The target is a DUF306 domain-containing protein from Cellulomonas.

Target sequence: MVDLAGTWRFTALEGAELEGAQRATPWLTFDGDGVVFGLAGVNRVRGTWRLDGETLTFGPVVSTLMAGPPDAMTREQQVLRLLGEPSRVSAPDGDTLQLSGVLEAQLVRDPRAGDEPT

Starting minibinder sequence: GRRRYRVPMSEGIAVVDVERHEDGRSLVIVVYPHDGRERTVAIHVNRDIPKTEDLLALVMALVRALIAR

The two are predicted to dock like this:
Amino acid sequence: MVDLAGTWRFTALEGAELEGAQRATPWLTFDGDGVVFGLAGVNRVRGTWRLDGETLTFGPVVSTLMAGPPDAMTREQQVLRLLGEPSRVSAPDGDTLQLSGVLEAQLVRDPRAGDEPT
Amino acid sequence: GRRRYRVPMSEGIAVVDVERHEDGRSLVIVVYPHDGRERTVAIHVNRDIPKTEDLLALVMALVRALIAR
Repeated sequence: MVDLAGTWRFTALEGAELEGAQRATPWLTFDGDGVVFGLAGVNRVRGTWRLDGETLTFGPVVSTLMAGPPDAMTREQQVLRLLGEPSRVSAPDGDTLQLSGVLEAQLVRDPRAGDEPT
Repeated sequence: GRRRYRVPMSEGIAVVDVERHEDGRSLVIVVYPHDGRERTVAIHVNRDIPKTEDLLALVMALVRALIAR
């Protein structure tokens, strides 16, 4: 049983490692009421989530549609793909999360990921 | 088309115009805060949401988080 509640920062997407807490680093917060929200890259997202066993699924997701730097937009498209399809969840420890599905992602707990960087 | 809503906010009521784009999943949201400047936010929804109030609630939860910053 994986505890998804809390804030997670992406550390890898599709095998590509991401730098640490940059202002464009994607992050997601899962709350206990089934709401997920965060930063996909340039744009903020919000939707619902459900964990059935090890299968993570998302309900409808809304996002803003601002343009941004190409690398941030690439990461954003990957996050949005994850939010559109089911993923298998694995948590090797309490602070690391692996998602496997339409693409592979790794996240770490980071309570400050949602803080404004400047 | 274009629909206009009145949305309660912590500082009063905002007027929100919602325009759905031709792709059926993109929206333009124009928020007129009671004392602030017009803000225009383009929104994408990755699935159909049958009830307009459910769509608006989800969209406005996102928009409020952006404005509060």

All structures and effects on binding described here are computed from models of the complex, not measured.

Round 1 tests N46Y in a binder loop, where Asn46 rests against target Val61 and hydrogen-bonds to its backbone through both main chain and side chain. The variant underperforms the starting design by a wide margin in silico. No reliable binding mode emerges, perhaps because an aromatic ring cannot reproduce the geometry of the small amide.

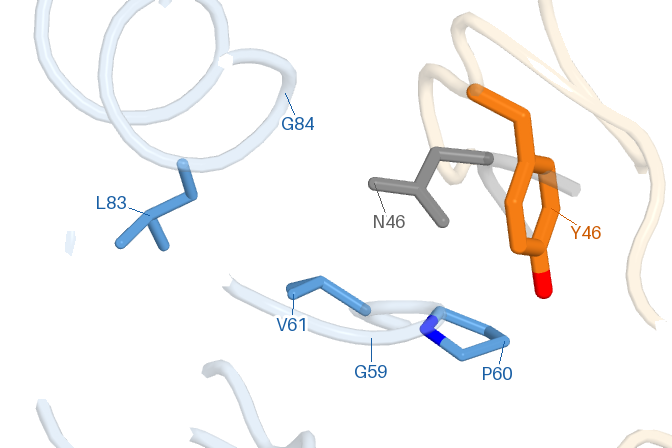
N46Y near target Pro60, Val61 and Leu83, with the old side chain in gray, the new one in orange and target residues in blue. Only one of the repeated predictions is pictured each time, with dashes for its possible hydrogen bonds; only those that persist from model to model count as bonds in the text.

Round 2 combines A61L, at a helix position touching target Arg46, with R69K, at the binder's C-terminus, which has no steady partner. The pair is predicted to destabilize the complex. Leu61 only grazes target Arg46, binder Leu58 loses contact with it, and Lys69 lies near target Arg44. Poorer packing and charge repulsion could both contribute.

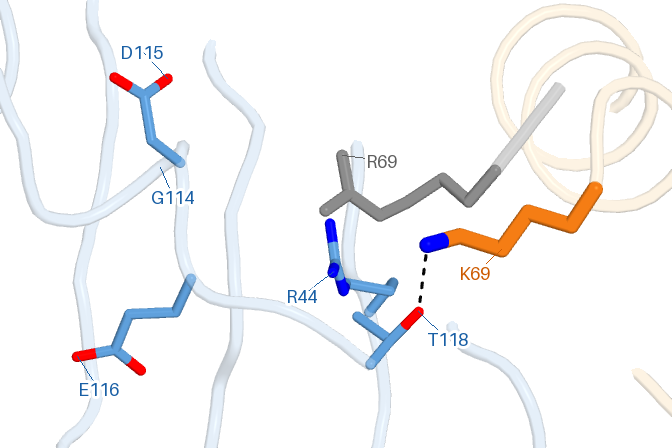
R69K near target Arg44, Asp115 and Glu116.

Round 3 introduces L58E, A61E and L66H along the binder helix. Leu58 contacts target Arg46, Pro60 and Val62, while Ala61 meets target Arg46 and Leu66 target Arg44. Predicted affinity is essentially unchanged, and the starting design stays. Glu58 forms a salt bridge with target Arg46, Glu61 lies against the same arginine, and His66 touches target Met66. The charge pairing may merely offset lost hydrophobic packing.

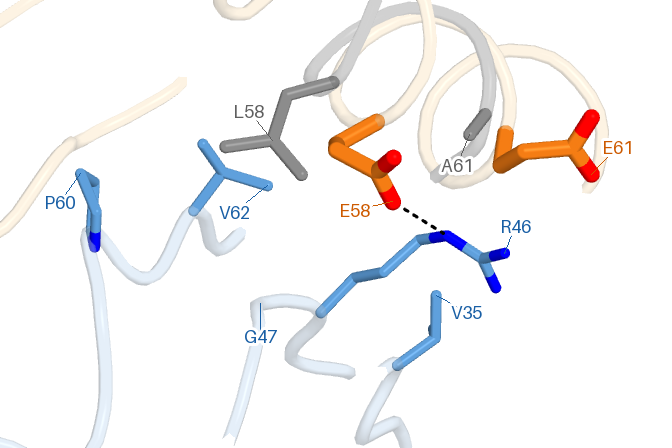
L58E and A61E beside target Arg46, Pro60 and Val62.

In round 4, N46K replaces the binder amide that bonds to target Val61. This is expected to reduce affinity sharply. The binder cannot be placed with confidence, and lysine is plausibly too long to preserve that close backbone interaction.

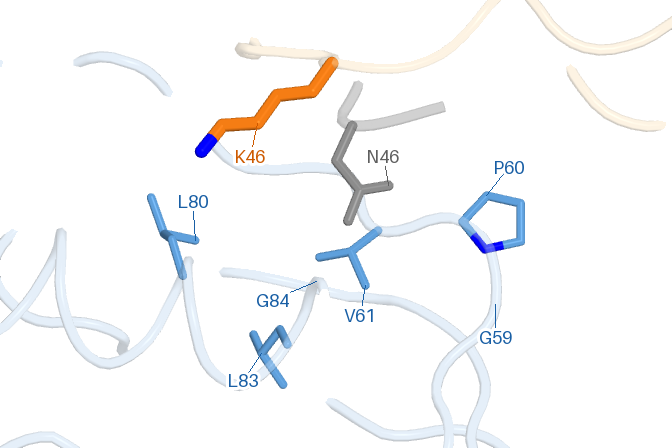
N46K, overlaid on the earlier pose, near target Val61, Leu80 and Leu83.

Round 5 makes A42G in the binder's fourth strand, where Ala42 shares a backbone hydrogen bond with target Leu65 and also packs against it. The variant outperforms the starting design in silico and becomes the running best. Gly42 keeps the bond but loses the packing, and binder Val41 releases target Thr64. These contacts do not explain the gain.

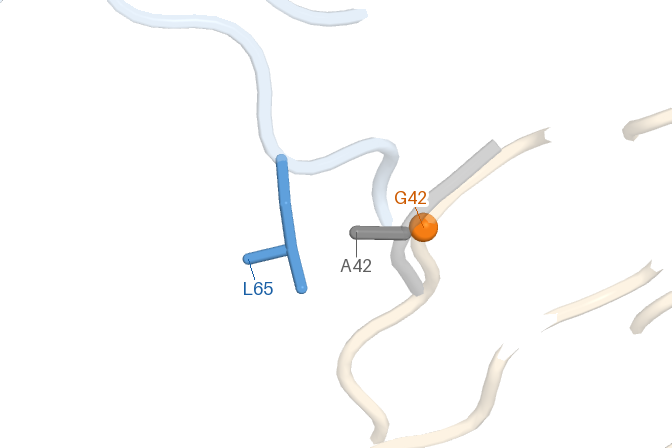
A42G beside target Leu65.

Further along that strand, round 6 applies V45E to a valine lying against target Val62. Strong destabilization is predicted. The model finds no dependable arrangement, probably because burying a carboxylate against a nonpolar side chain is costly.

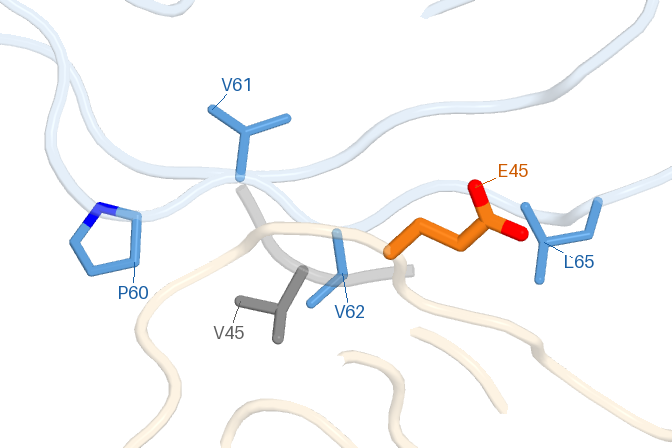
V45E, overlaid on the earlier pose, near target Pro60, Val61 and Val62.

Round 7 pairs N46D with R47F in the binder loop. Asn46 bonds to target Val61, while Arg47 hydrogen-bonds to the backbone of target Phe58 and lies along that chain's adjoining loop. Expected affinity falls steeply, and the binder's position becomes uncertain. A phenylalanine side chain cannot donate arginine's hydrogen bond, although this round alone cannot separate the mutations.

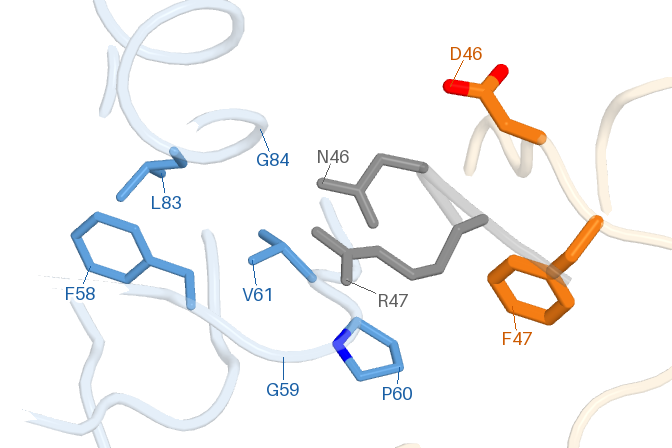
N46D and R47F, overlaid on the earlier pose, near target Phe58, Pro60 and Val61.

Round 8 brings together R25T, at a third-strand position without steady target contact, and L66V, where the helix meets target Arg44. They are predicted to stabilize the complex greatly, and both join the running best. Thr25 has no steady partner either, and Val66 still touches target Arg44. The contacts thus leave the gain unexplained, and neither mutation can be credited alone.

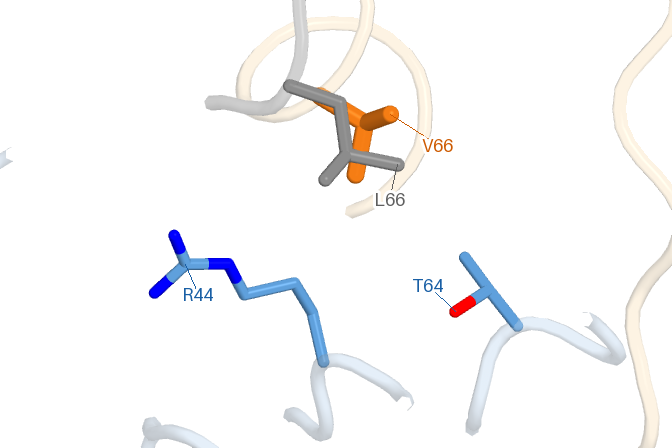
L66V near target Arg44 and Thr64.

Round 9 tests I43R and L58F. Binder Ile43 sits against target Val62 and Thr64, and binder Leu58 against target Pro60 and Val62. In silico, the variant badly underperforms the running best. It lacks a well-defined binding mode, suggesting that the patch around target Val62 rejects the charge, the added bulk or both.

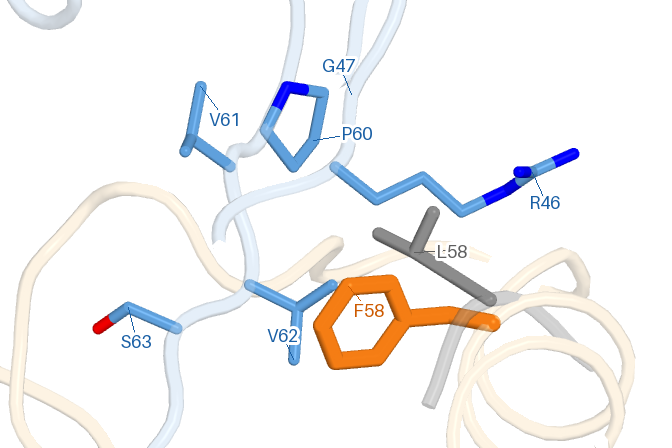
L58F, overlaid on the earlier pose, near target Arg46, Pro60 and Val62.

In round 10, V66W and R69H alter the binder valine touching target Arg44 and the like-charged arginine nearby. Computed stability holds about level, so neither is kept. Trp66 reaches target Thr64 and His69 rests on target Arg44. Elsewhere, binder Val41 and Leu62 gain contacts, but Ile43 loses target Val62, so gains and losses may cancel.

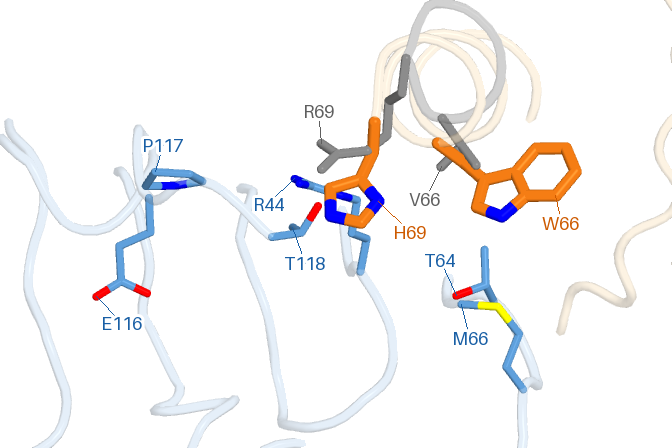
V66W and R69H near target Arg44, Thr64 and Met66.

Round 11 combines H44K, V45W and R47F. Binder His44 pairs with the backbone of target Ser63 and touches Leu65, binder Val45 meets target Val62, and binder Arg47 engages target Phe58 and Pro60. The set is expected to reduce affinity severely. No convincing complex results, possibly because tryptophan crowds the strand or the arginine hydrogen bond is lost.

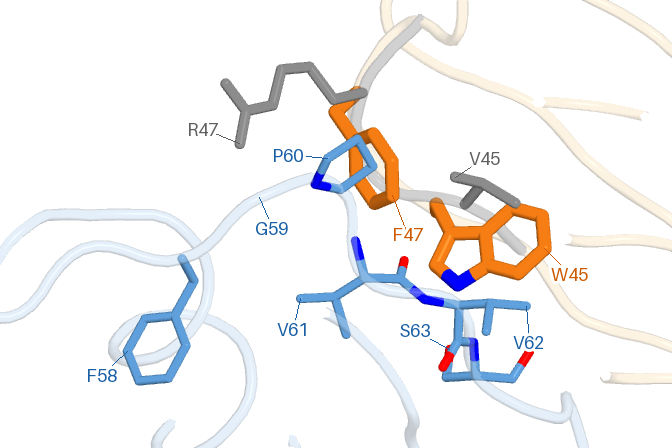
V45W and R47F, overlaid on the earlier pose, along target Phe58 to Ser63.

Round 12 examines N46D alone, at the binder residue bonded to target Val61. The variant performs on a par with the running best in silico and is not adopted. Asp46 preserves the hydrogen bonds and packing, suggesting that asparagine's size and shape are what matter. This points to R47F as the likelier liability in round 7, although the background has since changed.

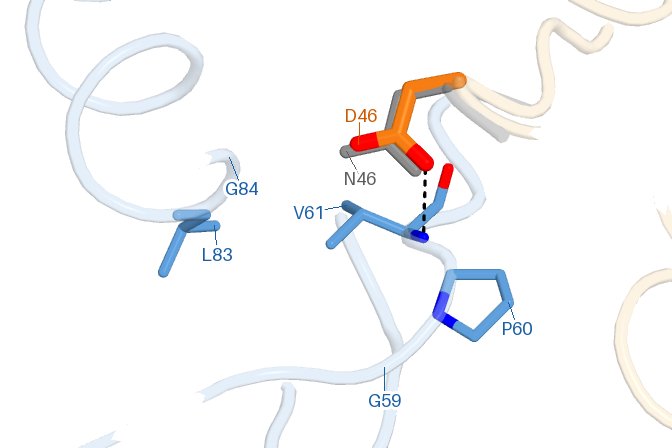
N46D near target Pro60, Val61 and Gly84.

Round 13 spans the binder's strand, loop and helix with H44N, I49Y and A61I. His44 engages target Ser63 and Leu65, Ile49 touches target Pro60, and Ala61 target Arg46. The combination is predicted to be highly destabilizing. With no trustworthy placement of the binder, the cause is unclear, though the larger residues at 49 and 61 may fit poorly.

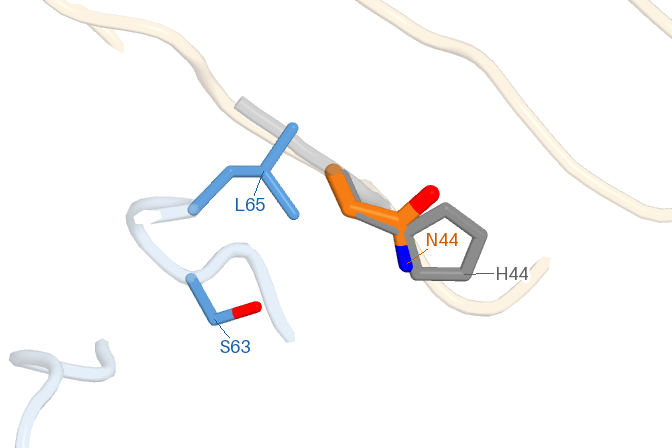
H44N beside target Ser63 and Leu65.

Round 14 repeats N46Y on the present running best, where Asn46 still bonds to target Val61. Again it underperforms heavily in silico. This time a pose is available: Tyr46 retains the main-chain bond, touches target Val61 and Leu80, and hydrogen-bonds to target Ser63. However, the side-chain bond to the Val61 backbone is gone, and binder Ile43 shifts from target Val62 to Ser63. The new contacts apparently cannot replace the original fit.

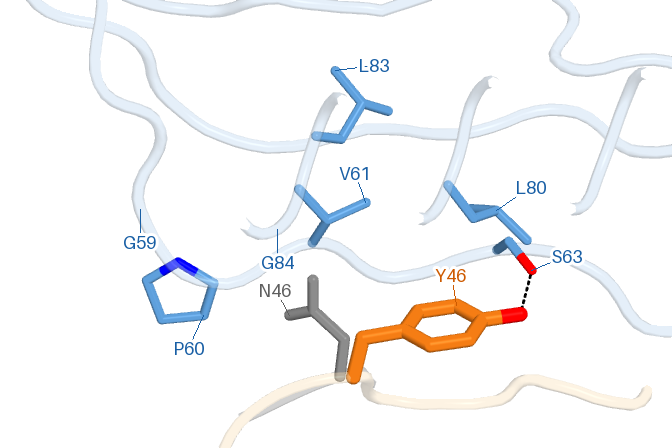
N46Y near target Val61, Ser63 and Leu80.

Round 15 applies G42A, A61T and A65D. Binder Gly42 pairs with the backbone of target Leu65, while in the helix Ala61 touches target Arg46 and Ala65 has no steady partner. The mutations are expected to enhance affinity substantially, and all are carried forward. Asp65 forms a salt bridge with target Arg46, against which Thr61 also rests, and binder Ala42 and Val41 regain their packing on target Leu65 and Thr64. Some helix contacts lapse, including that of Val66 with target Arg44. The salt bridge may help because, unlike in round 3, it comes without sacrificing binder Leu58, but no single mutation is isolated.

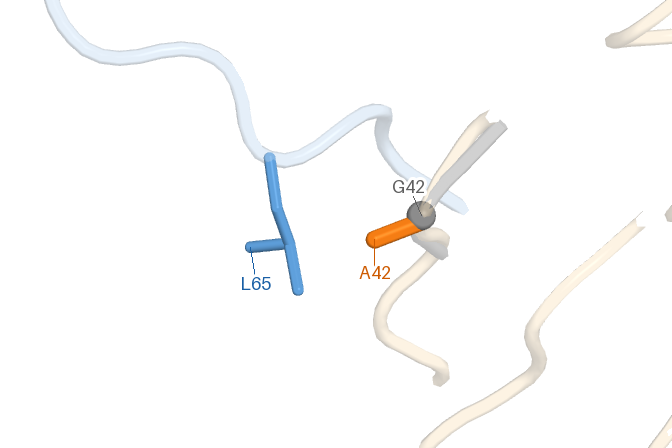
G42A beside target Leu65.

Round 16 makes H44Y, at the strand residue that pairs with target Ser63 and leans on target Leu65. The model predicts a far less stable complex. Tyr44 keeps both interactions, yet binder Val41, Leu58 and Leu62 lose target Thr64, Arg46 and Val45, respectively. The larger ring may shift how the binder sits.

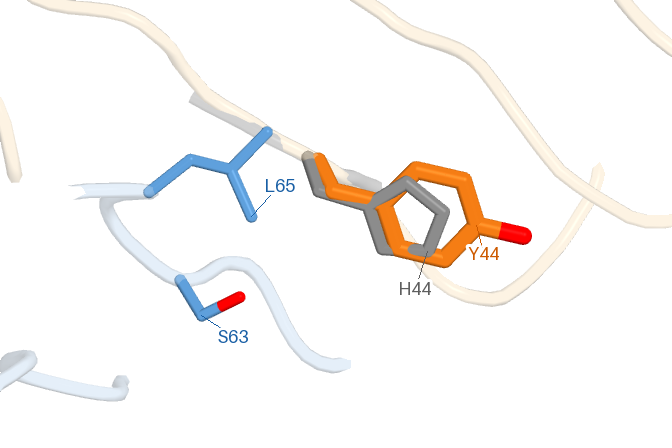
H44Y beside target Ser63 and Leu65.

Round 17 places V59F in the binder helix, where Val59 only brushes target Val62. The variant falls well short of the running best in silico. Phe59 makes no persistent target contact, and binder Leu62 loses target Val45. The ring may disturb the binder's own packing and so displace the helix.

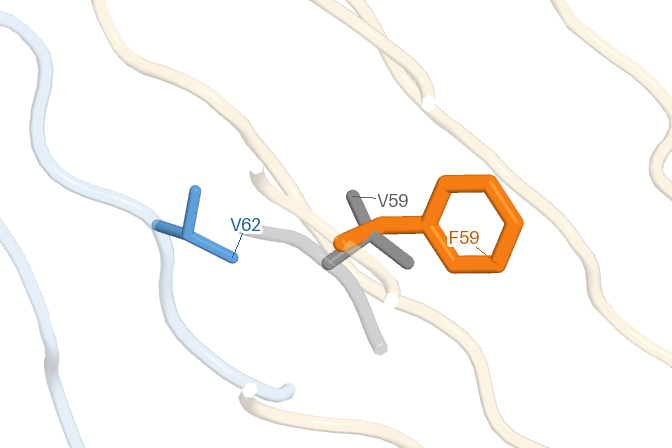
V59F near target Val62.

The best design overall is that of round 15, which far outperforms the start in silico and has a confidently modelled interface. With Ala42 restored, it differs from the start by R25T, A61T, A65D and L66V.

Final sequence: GRRRYRVPMSEGIAVVDVERHEDGTSLVIVVYPHDGRERTVAIHVNRDIPKTEDLLALVMTLVRDVIAR

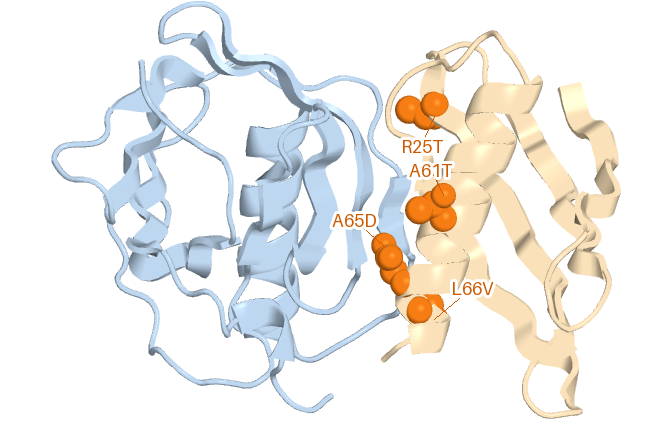
The final complex, with the target in pale blue, the binder in pale orange and side chains that differ from the start as orange spheres.

The predictions favor a binder that pairs its backbone with the target's, using positions 42, 44 and 46 against target Leu65, Ser63 and Val61. Position 42 suits a small residue, alanine or glycine, and 44 is best left as histidine among the residues tried. Position 46 calls for a short polar side chain, asparagine or aspartate. Binder Arg47 extends the hydrogen bonding to target Phe58, while the aliphatic binder residues Ile43, Val45, Ile49, Leu58 and Leu62 cover the surface around target Pro60, Val62 and Thr64. On the binder helix, the favored combination sets Thr61 and an acidic Asp65 against target Arg46 and includes Val66, though each was assessed only alongside other mutations.

The predictions disfavor tyrosine or lysine at binder position 46, glutamate at 45, tyrosine at 44 and phenylalanine at 59. Replacing binder Ile43, Arg47 or Ile49 also appears risky, on the weaker evidence of combined mutations.